Designing an antibody Fv against a Hadarchaeum SHSP domain-containing protein

The most distinctive residue at this site on the Hadarchaeum SHSP domain-containing protein is a lysine on a beta strand. Both chains of the starting Fv converge on it, surrounding its long side chain with two aromatic rings and a methionine and pairing its charge with a glutamate.

Target: MVKLPMVAPEICAHYHSGQRYEIHVKLPMVKKENIELSFSKKGFCIKAPRDDVVFATCYKLELPVDTNRIKTKYYDVEGLLEIIAPLLKPVKTKRIPIE

Starting Fv: VH: EVQLQQSGPELVKPGASVKVSCKASGYTFTRFSMYWVKQNHGESLEWIAYIFTGSGRIFYNQKFQGKATVTLDKSSSTAFMHLNSLTSEDSAVYYCARQNNGLDFWGQGTLVTVSA VL: QAVVTQESALTTSPGETVTLTCRSSTGIAISDYTVNWVQEKPDHLFSGLIGVFDEREPGVPARFSGSLTGDKAVLTITGAQTEDEAIYFCALEYNMEKVFGGGTKLTVL

Predicted structure:
């Protein structure tokens, strides 16, 4: 097997309303079955071999997530992995009356 | 419960081959990659191969290319490592280990002894 | 190709804090590696201790903690216990290649 060069994929992470992360990972021309995604409370690691390169990185999240509720969707035409990662403990707010 | 059950010890002569198996249970086999690891006499560890269990792609440590051949059977959740042309330097304990965050679960090891 | 260096042996006593270190010969910053720690107990009984991001594996006692400092990874056992007598390996992964340290034999007397 020829050793493939490792390339860090582009990642955009959006934090939504104290409740979840929405994470987009660009994996152009990667087949869905070649994506290895592992989560911990503190972040995730991804490995995704393609014929010419291996996309690989680990990405740390500032707030802990609930690994039991991770949802993913891969858009194979765009080569885009969408990850929805709910916070382990969602931040709650209270309405404070003005007197 | 996550378990990696390996095949039993092998005592073989130089020039022979062995096939070590690693059966996974207690989790979805294709969702976690796996390493084969060699533990040498001095207790040092070397990675042999990295298995993408979902796709079946195998990445070898260059040192072990030609020595080790890894296959997998998704239907039985089992990985296999074939070692050929054995010499005394291949006498070691061989492990499979599941890659999650780190190498969280390991097989019990398979002792391979190459003796004339 | 990389050489990963650990102390060969350390001795401690129950209740003491002990630190084990792990560094690479390559000059690559330790933060650029995926670092994990593994424990080997007698008769080749291996288990994961500390995973990526210094997260303890499930069931690992809170006395075990990992950190990254400059050029090295550190495993700290705060309040060592006699059952912690084992060999501890760090594993550094870079570019799909996983390199193990030589292991530190910890004796608890």

That lysine is K47. Binder residues are marked HC (heavy chain) or LC (light chain), and unmarked residues belong to the target. Numbering is sequential along each chain. Nothing here is measured in an experiment: structures and binding effects alike are computed predictions.

Round 1 tries HC Y50->R in CDR-H2, where the tyrosine hydrogen-bonds to E36 and K47 and leans on the latter. In terms of predicted binding, this is a step backward from the starting design. The variant has no reliable pose, though a long, positive side chain beside K47 plausibly brings crowding and repulsion.

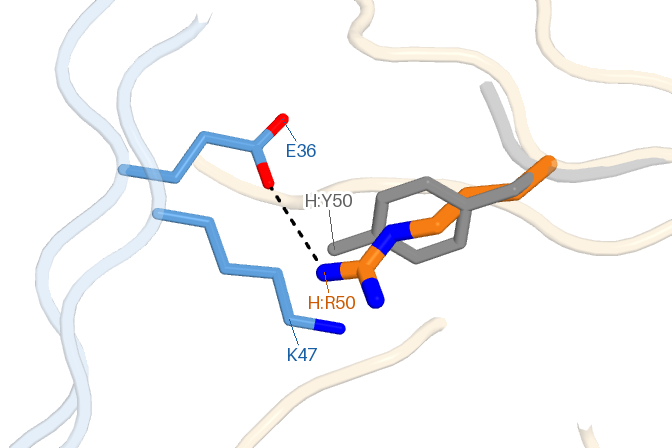
HC Y50->R, with the old side chain in gray, the new one in orange, and target residues E36 and K47 in blue. The close-ups each come from a single predicted structure, whose polar contacts are dashed; the text counts only contacts that most of the models share.

Round 2 tries HC G54->N, at a CDR-H2 glycine that only grazes E33. The variant gains predicted affinity and becomes the working design, the base for further substitutions. The asparagine hydrogen-bonds to the backbone of E33 in a target helix, and LC E97 now rests against K3. The amide probably helps by reaching a partner that glycine cannot.

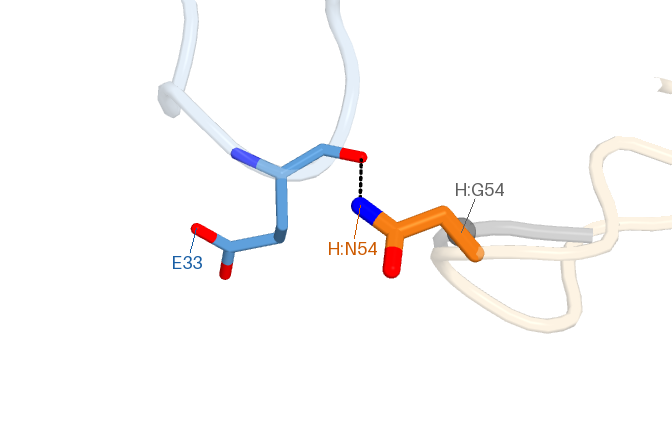
HC G54->N beside target E33.

Round 3 combines HC F52->Y and HC R57->Y in CDR-H2. The phenylalanine lies against E36, K47 and P49, and the arginine against P49. Bearing both substitutions, the Fv is predicted to bind far less strongly. No dependable pose emerges, so neither the added hydroxyl nor the added ring can be singled out.

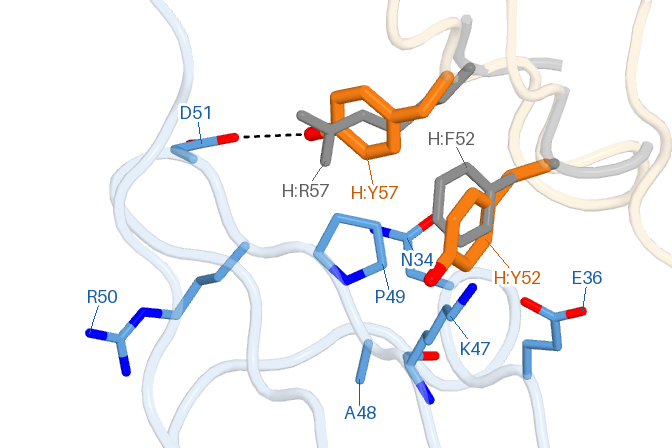
HC F52->Y and HC R57->Y near target E36, K47 and P49.

Round 4 pairs HC N101->E in CDR-H3 with LC V52->T in CDR-L2. The asparagine hydrogen-bonds to S38, while the valine touches C45 and C58. Predicted binding goes down sharply. The variant cannot be placed with confidence, but added charge or polarity may suit this uncharged patch poorly.

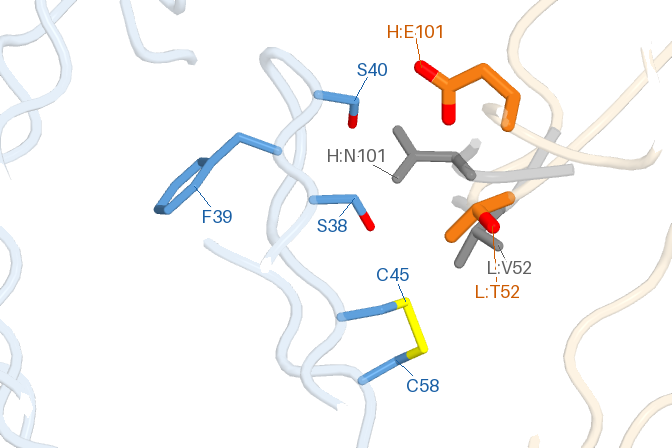
HC N101->E and LC V52->T near target S38, C45 and C58.

Round 5 tries HC N101->I alone, again replacing the partner of S38. For modelled binding, this is neither a gain nor a loss, and the working design stands. Isoleucine lies along the strand at S38, F39 and S40, while LC E55 loses its packing against K42. The new packing seems to offset what is given up.

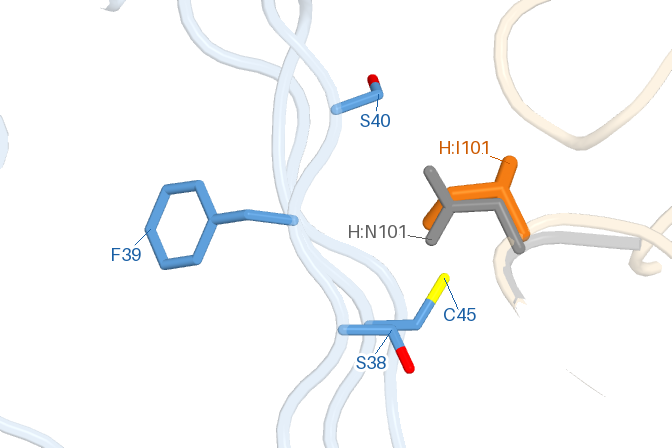
HC N101->I with target S38, F39, S40 and C45.

Round 6 combines HC N101->I with LC F53->L. The asparagine bonds to S38, and the CDR-L2 phenylalanine nestles among K42, G43, F44, C58, Y59 and K60. This variant loses a great deal of predicted affinity and has no trustworthy pose. Since the isoleucine alone is neutral, leucine is the likely cause, perhaps because it cannot cover the surface that a flat ring does.

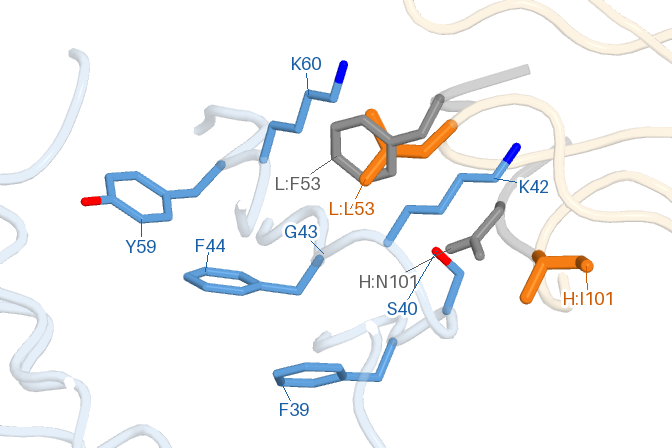
LC F53->L and HC N101->I near target F39, S40, F44, Y59 and K60.

Round 7 tries HC F52->W and HC N100->L. The phenylalanine contacts E36, K47 and P49, and the CDR-H3 asparagine just brushes S38. With these substitutions, the Fv is expected to bind about as strongly, and neither is kept. Tryptophan retains the old contacts, reaches N34 and hydrogen-bonds to E36, while leucine stays at the fringe of S38. Lost hydrogen bonds from HC S33 to E36, HC N54 to E33 and HC S55 to N34 may cancel the benefit.

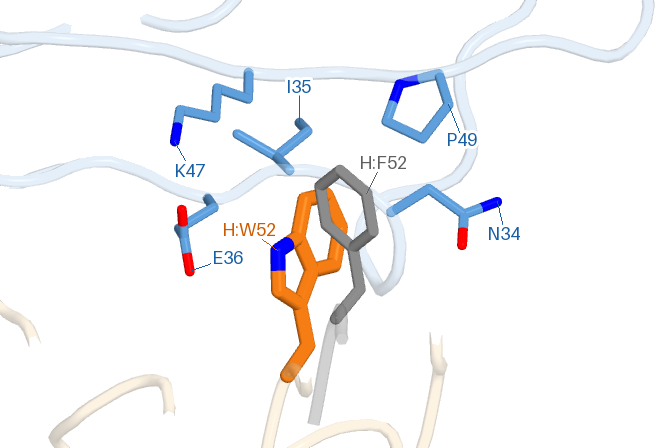
HC F52->W among target N34, E36, K47 and P49.

Round 8 pairs HC N54->I with LC E55->D. The asparagine bonds to the E33 backbone, and the CDR-L2 glutamate runs along S40, K41 and K42, hydrogen-bonding to S40 and the K42 backbone. Computed binding falls steeply. No pose is reliable, but isoleucine cannot make the amide's hydrogen bond and aspartate has a shorter reach, so either could contribute.

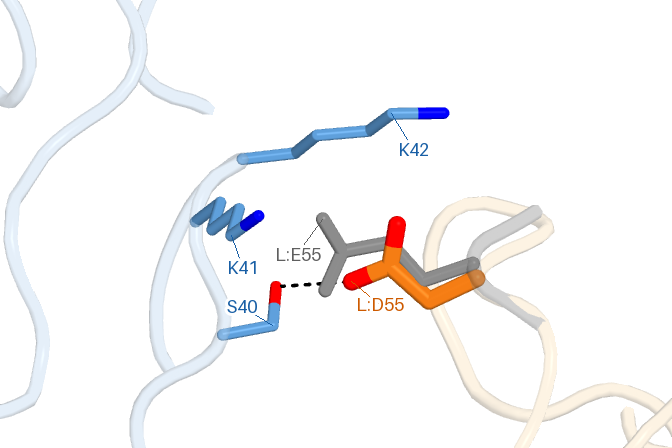
LC E55->D beside target S40, K41 and K42.

Round 9 tries HC Y50->H with HC F59->K, both in CDR-H2. The tyrosine bonds to E36 and K47, and the phenylalanine lightly touches L4. In predicted binding, the pair is a long step backward from the working design. Without a credible pose, the contacts offer no explanation.

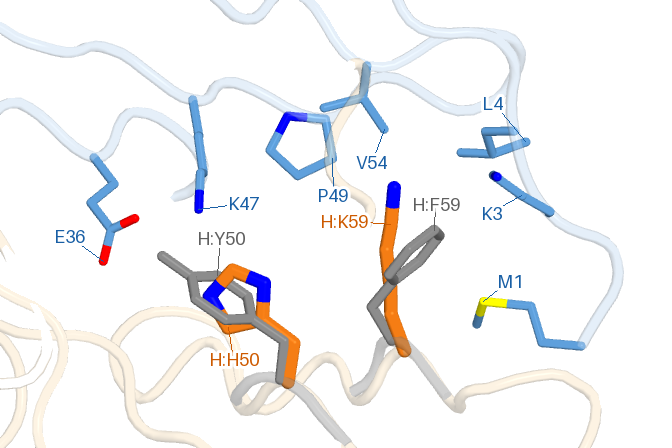
HC Y50->H and HC F59->K, laid onto the earlier design's pose, near target K3, L4, E36 and K47.

Round 10 tries HC Y50->G with HC R57->N, replacing the tyrosine that bonds to E36 and K47 and the arginine that rests on P49. The variant gains predicted affinity and becomes the working design. Glycine makes no lasting contact, and the asparagine only skims L4 and P49. Elsewhere, HC F52 reaches V54, HC N54 takes over from HC S55 in bonding to N34, and HC N100 bonds to S38. Removing bulk may let the neighbouring residues settle closer, though this round cannot divide the credit.

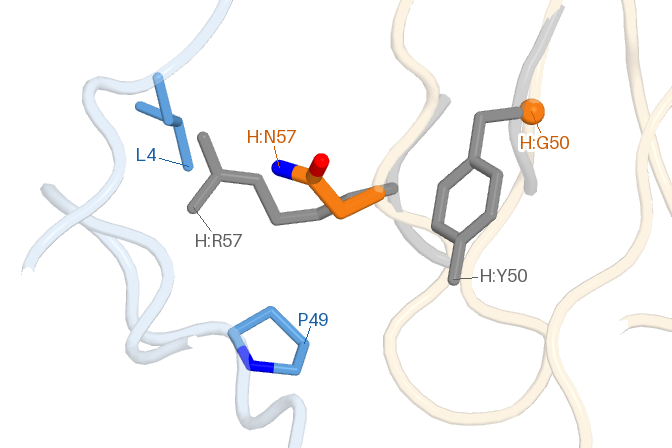
HC Y50->G and HC R57->N near target L4 and P49, with the old binder laid onto the new pose.

Round 11 combines HC S55->Q and LC E93->Q. The CDR-H2 serine grazes N34 and P49, and the CDR-L3 glutamate forms the salt bridge with K47. Carrying both, the Fv is predicted to bind much more weakly. Losing the charge pair is a plausible cause, but the pose is uncertain and the larger side chain at HC position 55 could also matter.

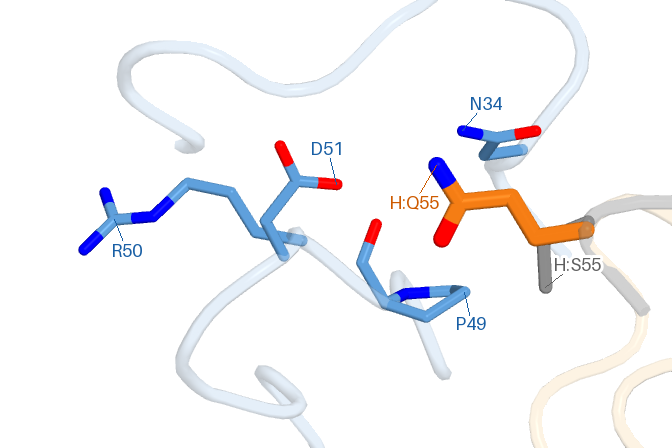
HC S55->Q near target N34, P49, R50 and D51.

Round 12 pairs HC N101->I with LC D54->G. The asparagine now only brushes S38, F39 and S40, and the CDR-L2 aspartate has no stable contact. Predicted binding goes up, and both substitutions join the working design. Isoleucine packs against S38, F39, S40 and C45, while glycine grazes K42. LC T34 gains contact with C58 and LC F53 with C45, as LC V52 leaves C45 and LC E55 leaves K41. Better nonpolar packing is a reasonable explanation, but isoleucine alone is neutral in round 5, so the glycine or the changed background may be needed.

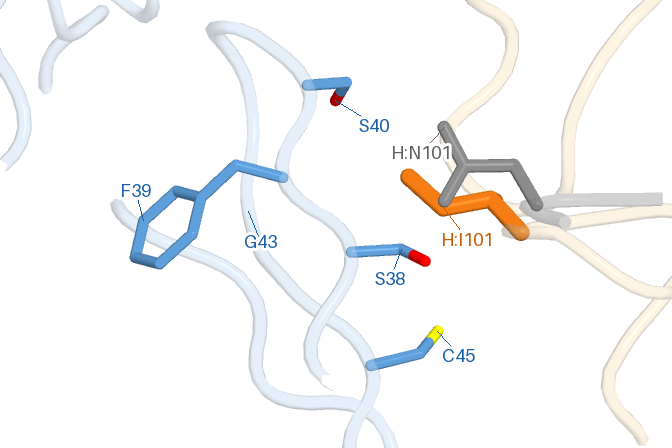
HC N101->I alongside target S38, F39, S40, G43 and C45.

Round 13 tries HC G50->Y, restoring tyrosine where glycine has no lasting contact. For predicted binding, this is a large step backward. Tyrosine bonds to E36 and, along with LC M96, presses on K47. However, HC S33 loses its backbone hydrogen bond to E36, and HC N54 its bond to N34. This single substitution suggests that the ring makes its own contacts at the expense of its neighbours' fit.

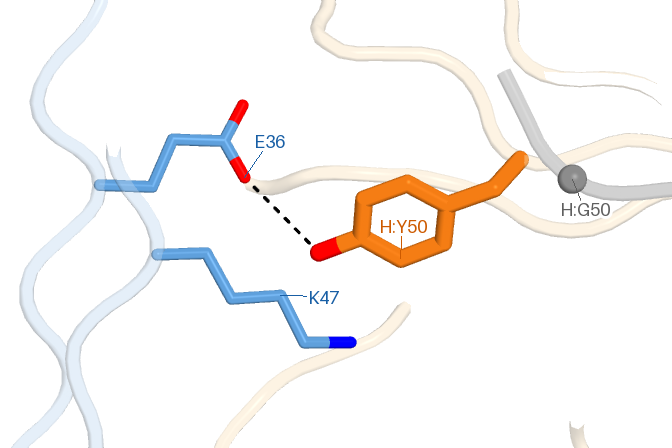
HC G50->Y with target E36 and K47.

Round 14 combines HC G50->Y with HC N57->K. The glycine sits clear of the target, and the asparagine skims L4. The variant loses predicted affinity. Tyrosine bonds to and rests on K47, lysine lies against P49, and HC F59 shifts from K3 to L4 and V54. HC F52 loses V54 and HC N54 loses N34, again consistent with the ring displacing useful contacts.

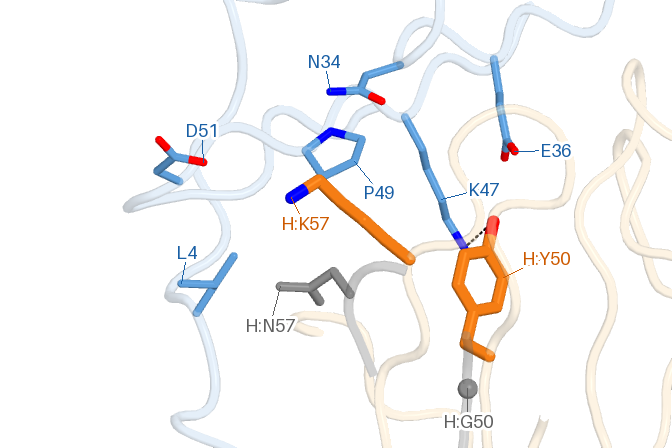
HC G50->Y and HC N57->K near target L4, E36, K47 and P49.

Round 15 tries HC N100->S and LC N95->T. The first asparagine hydrogen-bonds to S38, and the second, in CDR-L3, bonds through its backbone to K3. So substituted, the Fv is expected to bind far less strongly. Serine scarcely reaches S38, and threonine sits against M6. Both bonds are gone, as is the one from HC N54 to N34, which probably outweighs the contacts gained by LC E55 and LC Y94. Neither substitution is tested alone.

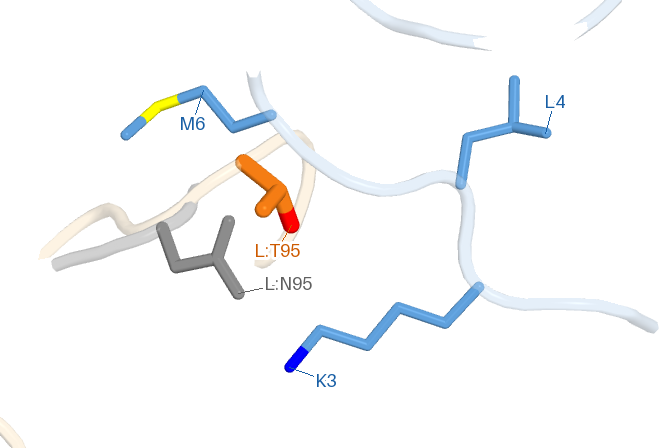
LC N95->T near target K3, L4 and M6.

Round 16 pairs HC G50->Y with LC E55->D. The glycine has no steady partner, and the glutamate now rests on S40. Modelled binding drops heavily. Tyrosine engages E36 and K47, and aspartate bonds to S40 and touches K42, but HC F52, HC N54 and HC F59 lose V54, N34 and K3 respectively. Tyrosine alone gives a large loss too, so this says little about aspartate.

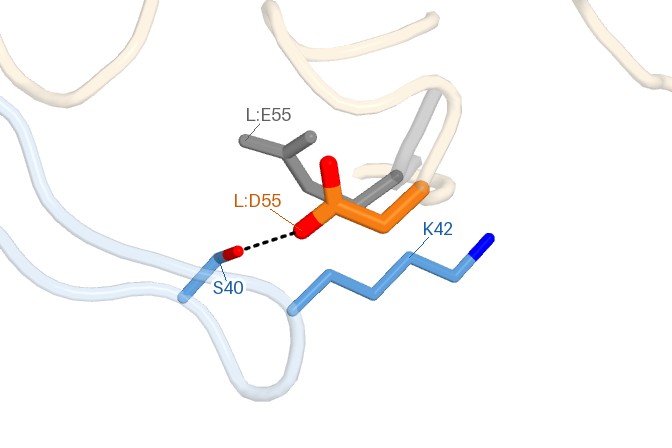
LC E55->D with target S40 and K42.

Round 17 combines HC G50->Y with HC F59->I, replacing the uninvolved glycine and a ring that lies on K3. In terms of expected binding, this is a step backward. Tyrosine again meets E36 and K47, while isoleucine only grazes V54. Despite some new packing nearby, HC F52 and LC M96 lose V54 and HC N54 loses N34, which again suggests crowding by the tyrosine.

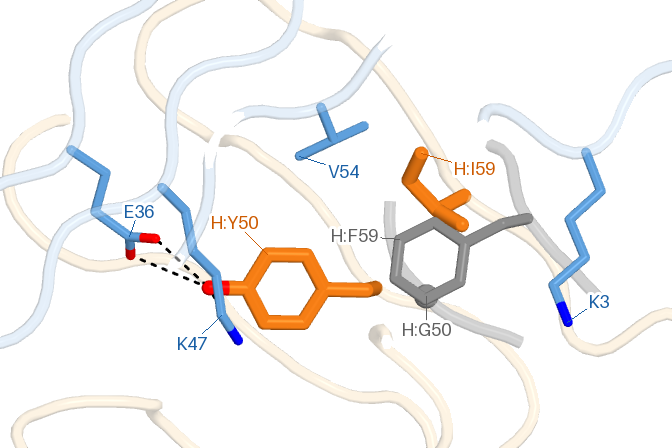
HC G50->Y and HC F59->I near target K3, E36, K47 and V54.

Round 18 tries HC N57->K with HC F59->I, where the asparagine brushes L4 and the phenylalanine lies on K3. The variant loses much of its predicted affinity. Both new side chains settle on L4, and framework residue HC Q65 packs against M1. Losing the ring on K3, or adding positive charge near it, may be responsible.

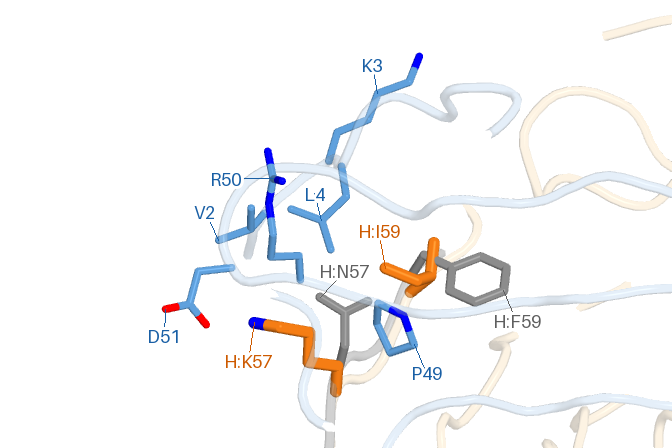
HC N57->K and HC F59->I near target K3, L4 and P49.

The best design overall comes from round 12 and carries HC Y50->G, HC G54->N, HC R57->N, HC N101->I and LC D54->G. It is predicted to bind far better than the start, with moderate confidence in the modelled interface.

Final Fv: VH: EVQLQQSGPELVKPGASVKVSCKASGYTFTRFSMYWVKQNHGESLEWIAGIFTNSGNIFYNQKFQGKATVTLDKSSSTAFMHLNSLTSEDSAVYYCARQNIGLDFWGQGTLVTVSA VL: QAVVTQESALTTSPGETVTLTCRSSTGIAISDYTVNWVQEKPDHLFSGLIGVFGEREPGVPARFSGSLTGDKAVLTITGAQTEDEAIYFCALEYNMEKVFGGGTKLTVL

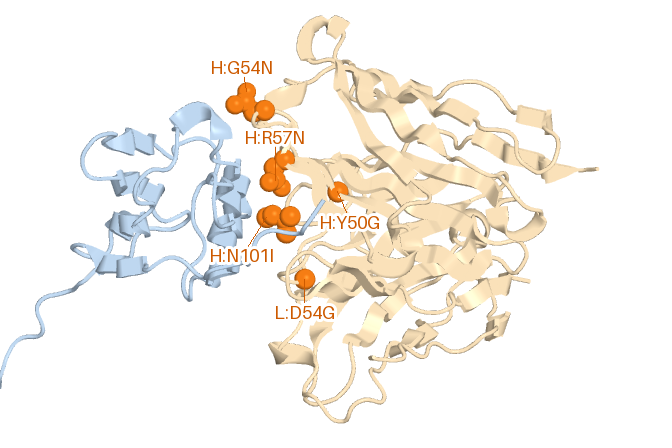
The whole final complex, with the target in pale blue, the binder in pale orange, and side chains that differ from the start as orange spheres.

For this target, the predictions favor two aromatic anchors: HC F52 over E36, K47, P49 and V54, and LC F53 across K42 to C45 and C58 to K60. The favored design also keeps acidic partners for the lysines, LC E93 for K47 and LC E97 for K3, with the HC F59 ring and the LC N95 backbone helping to hold K3. Short polar side chains supply hydrogen bonds, from HC S33 to E36, HC N54 to E33 and N34, and HC N100 to S38. Nonpolar HC I101 suits the strand around F39, at least alongside LC G54.

The clearest thing to avoid is bulk at HC position 50, where glycine is predicted to beat a tyrosine that makes more contacts of its own. Less certainly, because the evidence comes from paired substitutions, the predictions also argue against shrinking LC F53, neutralizing LC E93, or adding charge and polarity opposite S38, C45 and C58.